Antibody variants against a SPOR domain-containing protein

The target was a SPOR domain-containing protein from the Terrabacteria group, possibly just one domain of it. The site spanned several strands and loops, bordered by helical residues.

Target sequence: MIETVDDTTWFVKRSADASPEAIIDRFGGGFRLRRFSLAESRRTQHGVFVSADAAETAWWRLRQKAR

Starting antibody Fv: VH: EVQLVESGGGLVQPGGSLRLSCAASGFTISEYFMNWVRQAPGKGLEWVGEIFDVTGKVTTHYAESVKGRFTISRDDSKNSLYLQMNSLKTEDTAVYYCARFFVVIDLLTGTRESEDPWGQGTTVTVSS VL: DIVMTQTPLSLSVTPGQPASISCKSSQSLDKGFGIILLNWVLQKPGQSPQRLIYEVSKRDSGVPDRFSGSGSGTDFTLKISRVEAEDVGVYYCMQMNNPYTFGQGTKLEIK

This is the structural model for those sequences.
């Protein structure tokens, strides 16, 4: 699920009460997907997508493959 | 074919208001970042603002030069973008373009896509 | 806001000769993973802007291969190997690390 942080930033979470797993931010003409970390320097980039929904879908598929 | 057609430009006095329209075809306007960009006579290009959606929530951002005076909106049923300009100044005299700026970089598949269609522009003249 | 500075602001070129346009940004546009959102846009006389190059060096469909882009960090270059009459217009560099900003433009004319 996608949770709004502000006008340029969103969290990807398993549920409303879960910790964020990924962060989505406005980036150029798209939505940049990064792994969430409290430290900005630890946020690995995974792409830029046409929509926040596309970025979320990419995140769950990436997590599936890592298992 | 993606097309963007602006309309609604004209002559207006300082302090006046004007509403510009941009009709989109070949794509669904609510699925993308949409932008207004302007060009004063004999000058370069200046970004004015953007509109986009996340999970059905509409978000807008503006350049400081127009913030508080200009409002971007759209009508999804008409697949159209609007720019409401209030408290117009002579400095707002320009050709106004709508544009879709689009970037995809999918690191899982290696796909990279980008398209930046522009409309033909509509002229706004703010003069006494 | 990222300031984009173009040089030269005007070029007059004999047909068949090369042209080179520089664009410098006030901060690095390199955002990692090969992501550099720097475009080149041409506005031909009496026309709306059209993109030529995206992501520094990628040509849009229909753009002749005599146009090439290069650069990284803060320094970017557009080259035209052999200028033709149809190349006249104003060239802008554009960066897409929000908010979007443009260079001042470089007017290309034929001698």
């Amino acid at each position: 699920m996608i949770e709004t942080v502000d006008d340029t930033t969103w969290f990807v979470k398993r549920s409303a009460d879960a910790s964020p797993e990924a962060i989505i931010d406005r980036f150029g003409g798209g939505f940049r997907l990064r792994r969430f970390s409290l430290a900005e320097s630890r946020r690995t980039q995974h792409g830029v997508f046409v929509s926040a929904d596309a970025a979320e879908t990419a995140w769950w598929r990436l997590r599936q493959k890592a298992r | 074919e993606v097309q963007l057609v602006e309309s609604g430009g004209g002559l207006v006095q300082p302090g006046g208001s004007l509403r510009l329209s941009c009709a989109a075809s070949g794509f669904t306007i609510s699925e993308y970042f949409m932008n207004w960009v302007r060009q004063a006579p004999g000058k370069g290009l200046e970004w004015v603002g953007e509109i986009f959606d996340v999970t059905g929530k509409v978000t807008t951002h503006y350049a400081e030069s127009v913030k508080g005076r200009f409002t971007i909106s759209r009508d999804d049923s008409k697949n159209s973008l609007y720019l409401q300009m209030n408290s117009l100044k002579t400095e707002d005299t320009a050709v106004y373009y709508c544009a879709r700026f689009f970037v995809v970089i999918d690191l899982l598949t290696g796909t990279r896509e980008s398209e930046d269609p522009w409309g033909q522009g509509t002229t706004v003249t703010v003069s006494s | 806001d990222i300031v984009m500075t173009q040089t030269p602001l005007s070029l007059s070129v004999t047909p068949g000769q090369p042209a080179s346009i520089s664009c410098k940004s006030s901060q690095s546009l390199d955002k990692g993973f090969g992501i550099i959102l720097l475009n080149w846009v041409l506005q031909k006389p009496g026309q709306s802007p059209q993109r030529l190059i995206y992501e520094v060096s990628k040509r849009d469909s229909g753009v002749p291969d005599r146009f090439s882009g290069s650069g990284s960090g803060t320094d970017f270059t557009l080259k035209i190997s052999r200028v033709e009459a149809e190349d006249v217009g104003v060239y802008y560099c554009m960066q897409m690390n929000n908010p979007y900003t443009f260079g001042q433009g470089t007017k290309l004319e034929i001698k």

All structures and binding effects described here were predicted by computation, and none was measured. Antibody residues are marked HC (heavy chain) or LC (light chain), and unmarked residues belong to the target. Numbering runs sequentially along each chain. Each step was made on, and compared with, the best design so far, called the baseline.

Step 1 was HC Val103→Pro, at a residue whose backbone hydrogen-bonded to that of target Gly29. The variant was a poorer predicted binder and could not be placed reliably on the target. Proline lacks an amide hydrogen and restricts the backbone, so it may have disturbed this pairing.

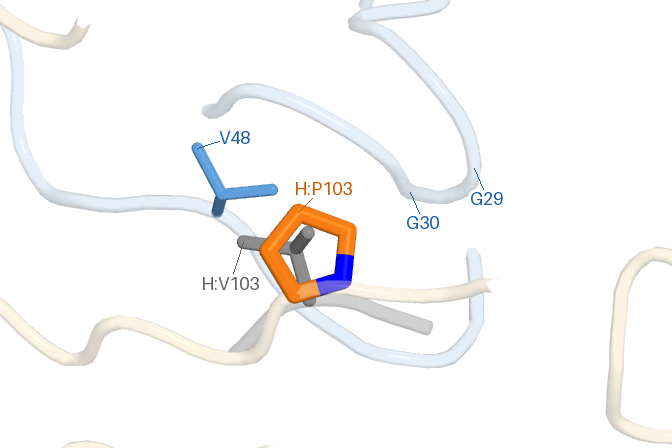
HC Val103→Pro, with the old side chain gray, the new one orange, and target Gly29, Gly30 and Val48 blue. Here and below, any dashes link polar atoms that lie close in one sampled model; only those that persist from model to model count as bonds in the text.

Step 2 combined HC Phe33→Leu + HC Thr55→Lys. The phenylalanine had rested against Arg26, Gly29, Gly30 and Phe31, and the threonine against Ile2. The calculation favored the pair, which became the baseline. Leucine retained only Arg26. Lysine kept Ile2, added packing and a backbone hydrogen bond with Asp53, and formed a salt bridge with Glu56. A positive charge plausibly suited this acidic helix, although neither edit was tested alone.

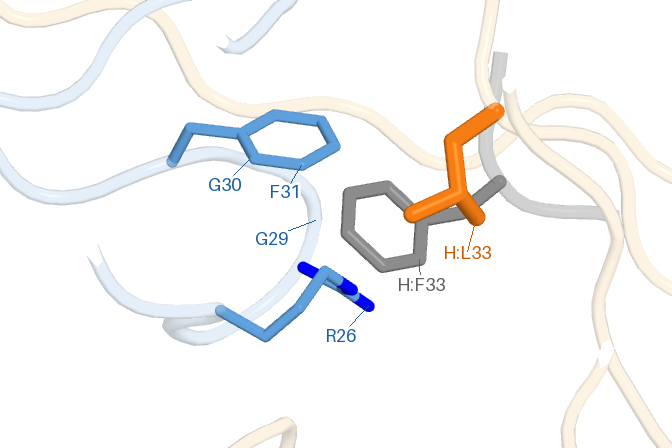
HC Phe33→Leu beside target Arg26, Gly29, Gly30 and Phe31.

Step 3 tried HC Leu33→Phe + HC Ile105→His. The leucine had touched Arg26, and the isoleucine had shared a backbone hydrogen bond with Val48. The combination was predicted to be harmful. Phenylalanine regained its broader contacts and histidine kept the backbone bond, but HC Phe52 lost Arg26. The added contacts may have come at a neighbor's expense.

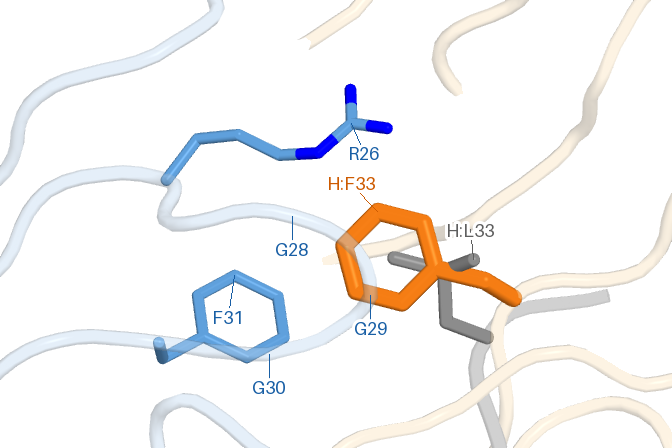
HC Leu33→Phe beside target Arg26 and Gly28 through Phe31.

Step 4 made HC Phe52→Trp + HC Phe101→Asn. The first ring had packed against Trp10, Arg26 and Phe31, while the second only grazed Gly29. The calculation disfavored this variant. Tryptophan touched Thr8 in place of Trp10, and asparagine stayed marginal. The larger ring may have fitted less well, or the asparagine may have weakened support for its own loop.

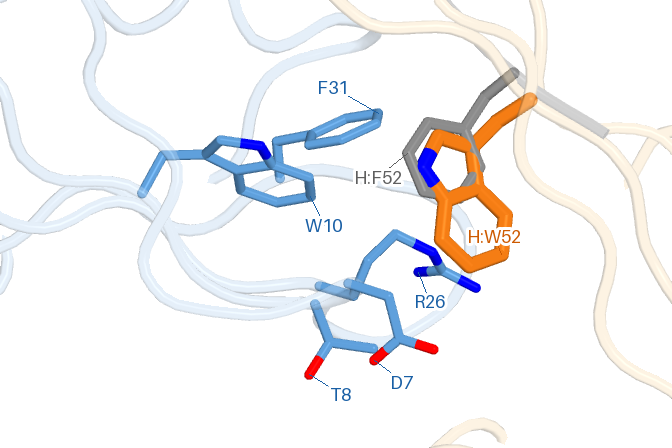
HC Phe52→Trp among target Thr8, Trp10, Arg26 and Phe31.

Step 5 joined HC Lys55→Arg + HC Phe102→Pro + LC Met96→Leu. The lysine had engaged Ile2, Asp53 and Glu56, the phenylalanine had brushed Gly29, and the methionine had both packing and a backbone bond with Gly28. The result was a poorer predicted binder. Arginine formed salt bridges with both acids but lost the backbone bond to Asp53. Proline made little contact, and leucine lost the hold on Gly28. These losses perhaps outweighed the added charge pairing.

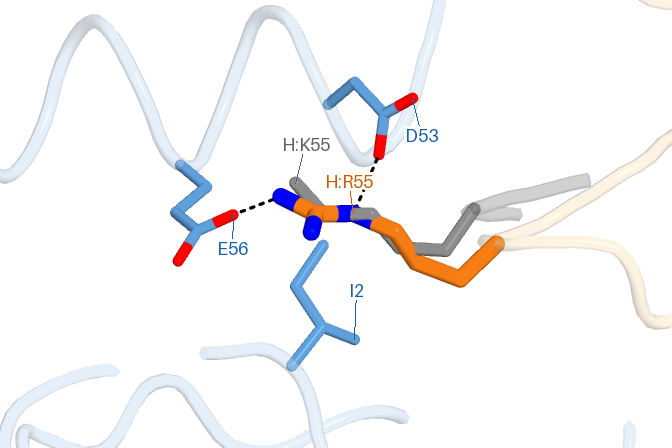
HC Lys55→Arg near target Ile2, Asp53 and Glu56.

Step 6, HC Phe52→Glu, replaced the ring lying against Trp10, Arg26 and Phe31. It was predicted to be very harmful, and no dependable complex emerged. Although glutamate can pair with arginine, this largely aromatic patch probably needed a hydrophobic partner.

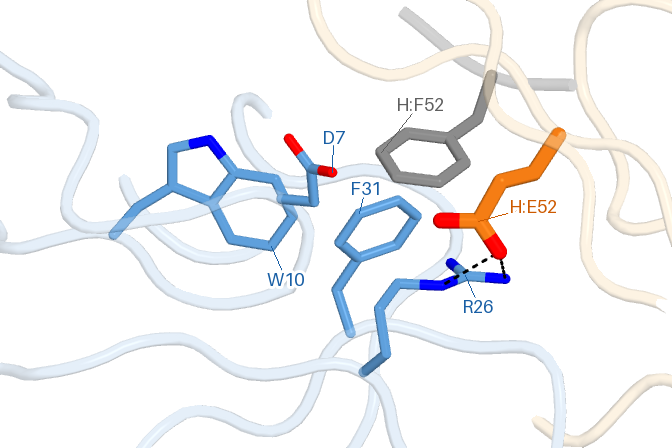
HC Phe52→Glu near target Asp7, Trp10, Arg26 and Phe31.

Step 7 introduced HC Ser114→Asn + LC Lys31→Tyr + LC Phe33→Asn. The serine had no consistent target contact, the lysine had touched Phe27, and the phenylalanine had touched Gln45. The calculation disfavored the set. HC Asn114 stayed off the target and tyrosine kept Phe27, but LC Asn33 scarcely reached Gln45. Losing the ring's packing there was one plausible cost.

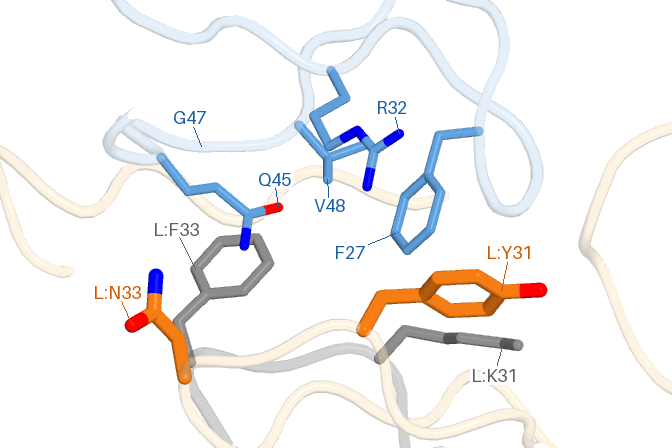
LC Lys31→Tyr + LC Phe33→Asn near target Phe27, Arg32, Gln45 and Val48.

Step 8 comprised HC Leu33→Phe + HC Phe52→Val + HC Lys55→Thr, at residues contacting Arg26, the aromatic patch and the acidic helix, respectively. This was a much poorer predicted binder, with an uncertain placement. Valine was probably too small for the patch, but the edits from step 2 had also been undone.

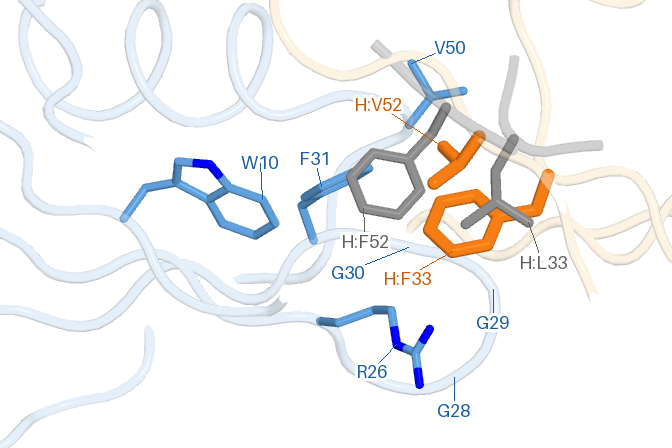
HC Leu33→Phe + HC Phe52→Val near target Trp10, Arg26 and Phe31.

Step 9 tested HC Phe52→Ser + HC Lys55→Tyr + LC Ile35→Phe. The old residues had met the aromatic patch, the acidic helix and Phe27, in that order. The calculation strongly disfavored the variant. Tyrosine packed broadly and hydrogen-bonded to Glu56 and the Ala52 backbone, and the new phenylalanine added Val48. Serine, however, only skimmed Phe31, suggesting that contacts elsewhere could not make up for an uncovered patch.

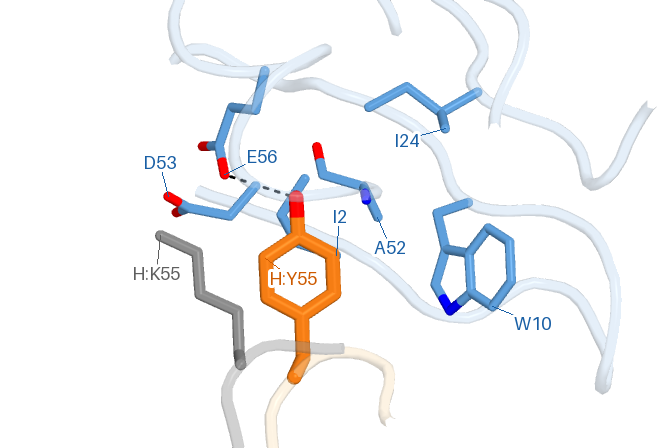
HC Lys55→Tyr among target Ile2, Trp10, Ala52, Asp53 and Glu56.

Step 10 paired HC Phe52→Glu + HC Ile105→Phe, changing the ring on the aromatic patch and the backbone partner of Val48. The pair was predicted to be very harmful and gave no trustworthy bound structure. The glutamate alone had done likewise in step 6, so little could be learned about the new phenylalanine.

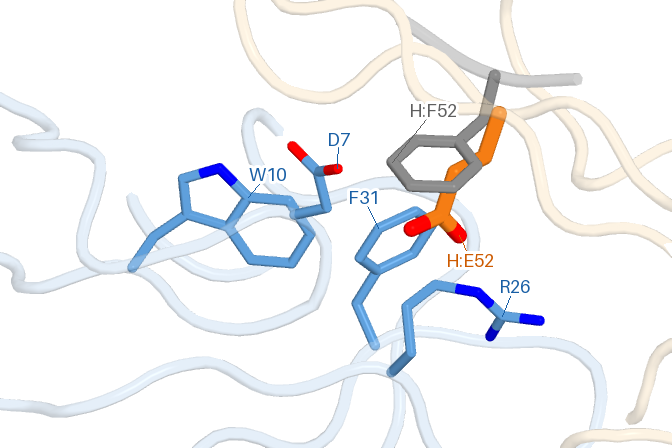
HC Phe52→Glu laid onto the earlier design's pose, near target Trp10, Arg26 and Phe31.

Step 11 was HC Ile105→Tyr, at the residue bonded through its backbone to Val48. The edit was predicted to be helpful and joined the baseline. Tyrosine preserved that bond and also packed against Val48. Its ring probably covered the strand better, even though HC Val104 loosened from Val50 and LC Met96 lost its backbone bond to Gly28.

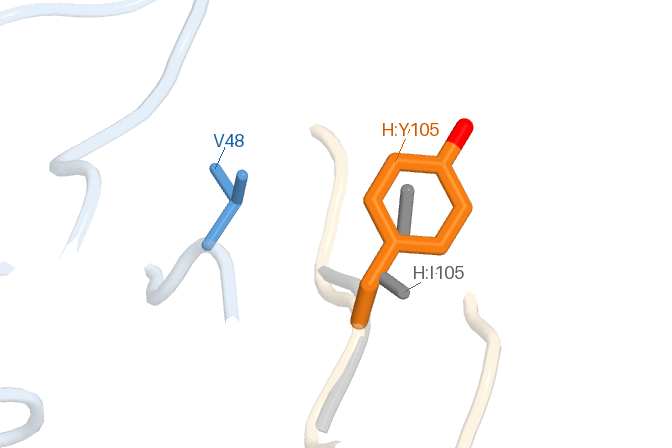
HC Ile105→Tyr beside target Val48.

Step 12 brought together HC Val54→Tyr + LC Ile35→Val + LC Tyr100→Phe. The valine had touched Ile2, Trp10 and Ala52, and the isoleucine Phe27. The tyrosine had hydrogen-bonded to Arg26 and the Gly28 backbone. The variant was a much poorer predicted binder, and its contacts could not be assigned reliably. Crowding at HC position 54 and removal of the LC hydroxyl were both possible causes.

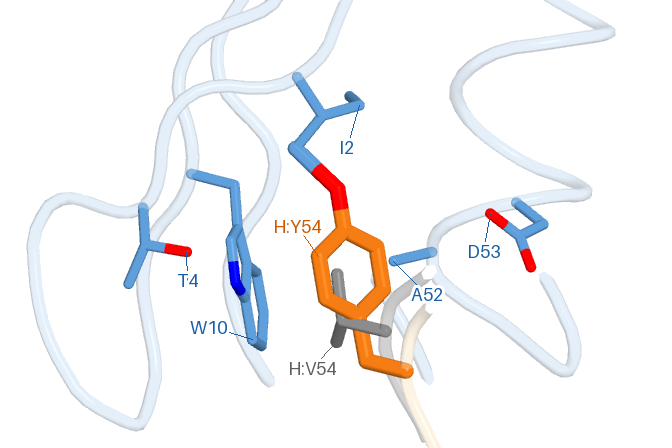
HC Val54→Tyr near target Ile2, Trp10 and Ala52.

Step 13 made HC Tyr32→Ile + HC Lys55→Arg + HC Val104→Trp. The tyrosine had rested on Val50, the lysine had engaged Ile2 and the acidic helix, and the valine had lightly met Val48 through Val50. The calculation strongly disfavored the set. Yet isoleucine kept Val50, tryptophan packed against Phe49 and Val50, and arginine again traded a backbone bond for a salt bridge. The contacts did not explain so large a drop.

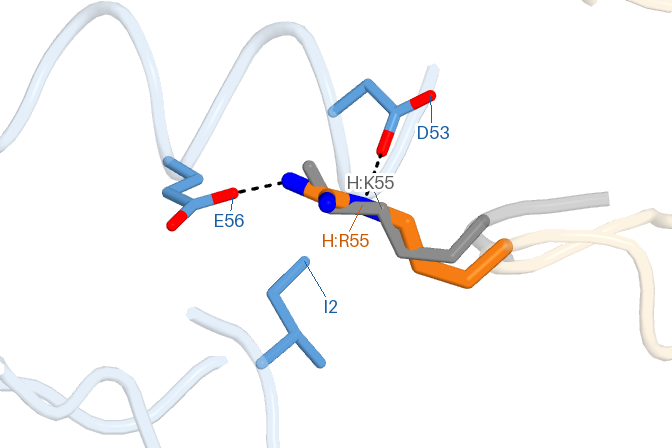
HC Lys55→Arg beside target Ile2, Asp53 and Glu56.

Step 14 tried HC Phe102→Val + HC Asp116→Ser. In this baseline the phenylalanine lay against Val50, while the aspartate had no lasting target contact. The pair was predicted to be harmless but brought no gain and was not kept. Valine touched Gly29, Gly30 and Val50, suggesting that a ring was dispensable here.

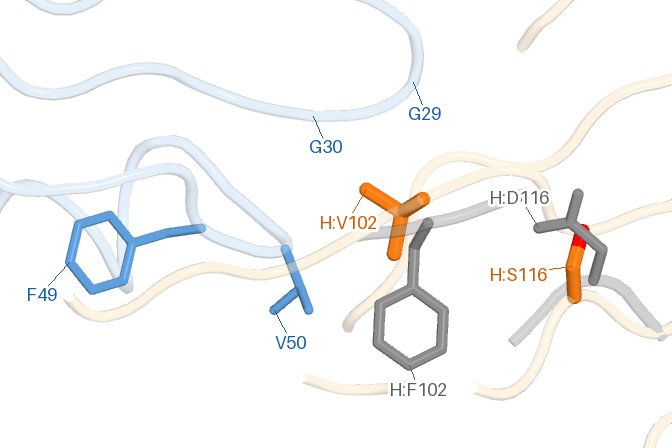
HC Phe102→Val + HC Asp116→Ser with target Gly29, Gly30, Phe49 and Val50.

Step 15 combined HC Lys55→Ile + LC Ile35→Phe. The lysine had contacted Ile2, Asp53 and Glu56, and the isoleucine Phe27. This gave a poorer predicted binder. Phenylalanine again reached Val48, while HC Tyr105 lost its packing there, and HC Ile55 retained only Ile2. Giving up the acidic helix likely contributed.

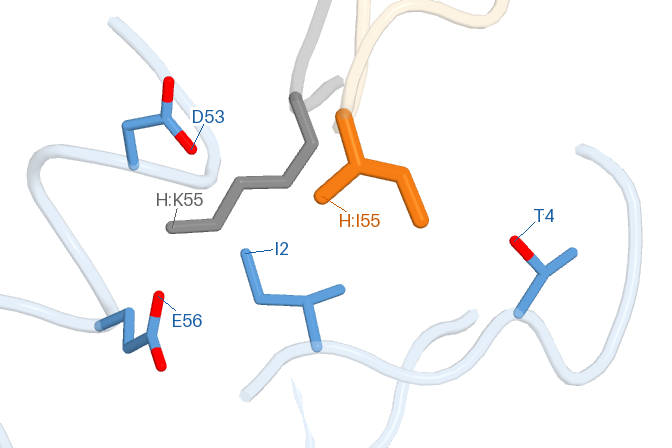
HC Lys55→Ile near target Ile2, Asp53 and Glu56.

Step 16 applied HC Leu33→Phe + HC Phe102→Val + HC Tyr105→Ile. The leucine had touched Arg26 and Phe31, the phenylalanine Val50, and the tyrosine Val48. The edits were predicted to be harmful. HC Phe33 made broader contacts, valine only brushed Gly29, and isoleucine still held Val48. The contacts offered no clear cause, though the step reversed edits from both earlier gains.

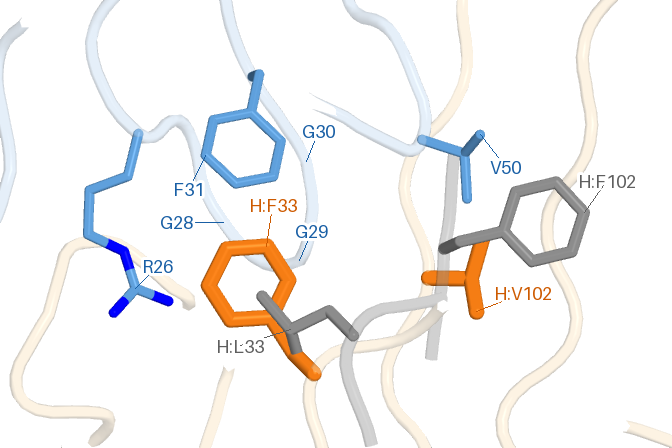
HC Leu33→Phe + HC Phe102→Val near target Arg26, Gly29, Phe31 and Val50.

Step 17 introduced HC Asp53→Ser + HC Phe102→Val + HC Glu115→Asp. Of the old residues, only the phenylalanine had a regular partner, Val50. The calculation favored the set, which became the baseline. Serine lightly touched target Asp53, valine grazed Val50, and HC Asp115 had no stable contact. LC Tyr100 gained a hydrogen bond to the Gly29 backbone. Removing a negative charge near the acidic helix may have eased repulsion, but no edit was isolated.

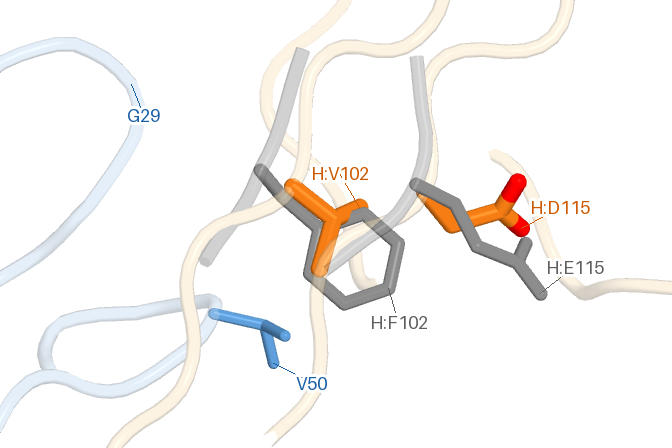
HC Phe102→Val + HC Glu115→Asp with target Gly29 and Val50.

That design was the best overall and a far better predicted binder than the start. It carried HC Phe33→Leu + HC Asp53→Ser + HC Thr55→Lys + HC Phe102→Val + HC Ile105→Tyr + HC Glu115→Asp.

Final sequence: VH: EVQLVESGGGLVQPGGSLRLSCAASGFTISEYLMNWVRQAPGKGLEWVGEIFSVKGKVTTHYAESVKGRFTISRDDSKNSLYLQMNSLKTEDTAVYYCARFVVVYDLLTGTRESDDPWGQGTTVTVSS VL: DIVMTQTPLSLSVTPGQPASISCKSSQSLDKGFGIILLNWVLQKPGQSPQRLIYEVSKRDSGVPDRFSGSGSGTDFTLKISRVEAEDVGVYYCMQMNNPYTFGQGTKLEIK

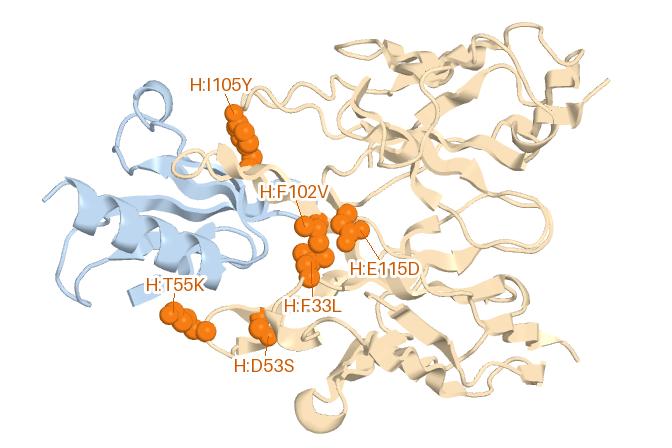
The final complex, with the target pale blue, the antibody pale orange, and side chains that differ from the start as orange spheres.

For this target, the predictions favored phenylalanine at HC 52 against Trp10, Arg26 and Phe31, with HC Glu50 pairing with Arg26. They favored lysine at HC 55 beside Asp53 and Glu56, and tyrosine at HC 105 along Val48. The best design also had compact hydrophobic side chains at HC 33, 54 and 102, and a neutral serine at HC 53. Hydrophobic residues at LC 33, 35 and 37 surrounded Phe27, and LC Tyr100 hydrogen-bonded to the glycine loop.

The clearest things to avoid, each disfavored as a lone edit, were glutamate at HC 52 and proline at HC 103. With less certainty, because the edits came in groups, the predictions also disfavored the other replacements at HC 52 and those of HC Lys55, a return to phenylalanine at HC 33, and bulky rings at HC 54 or 104.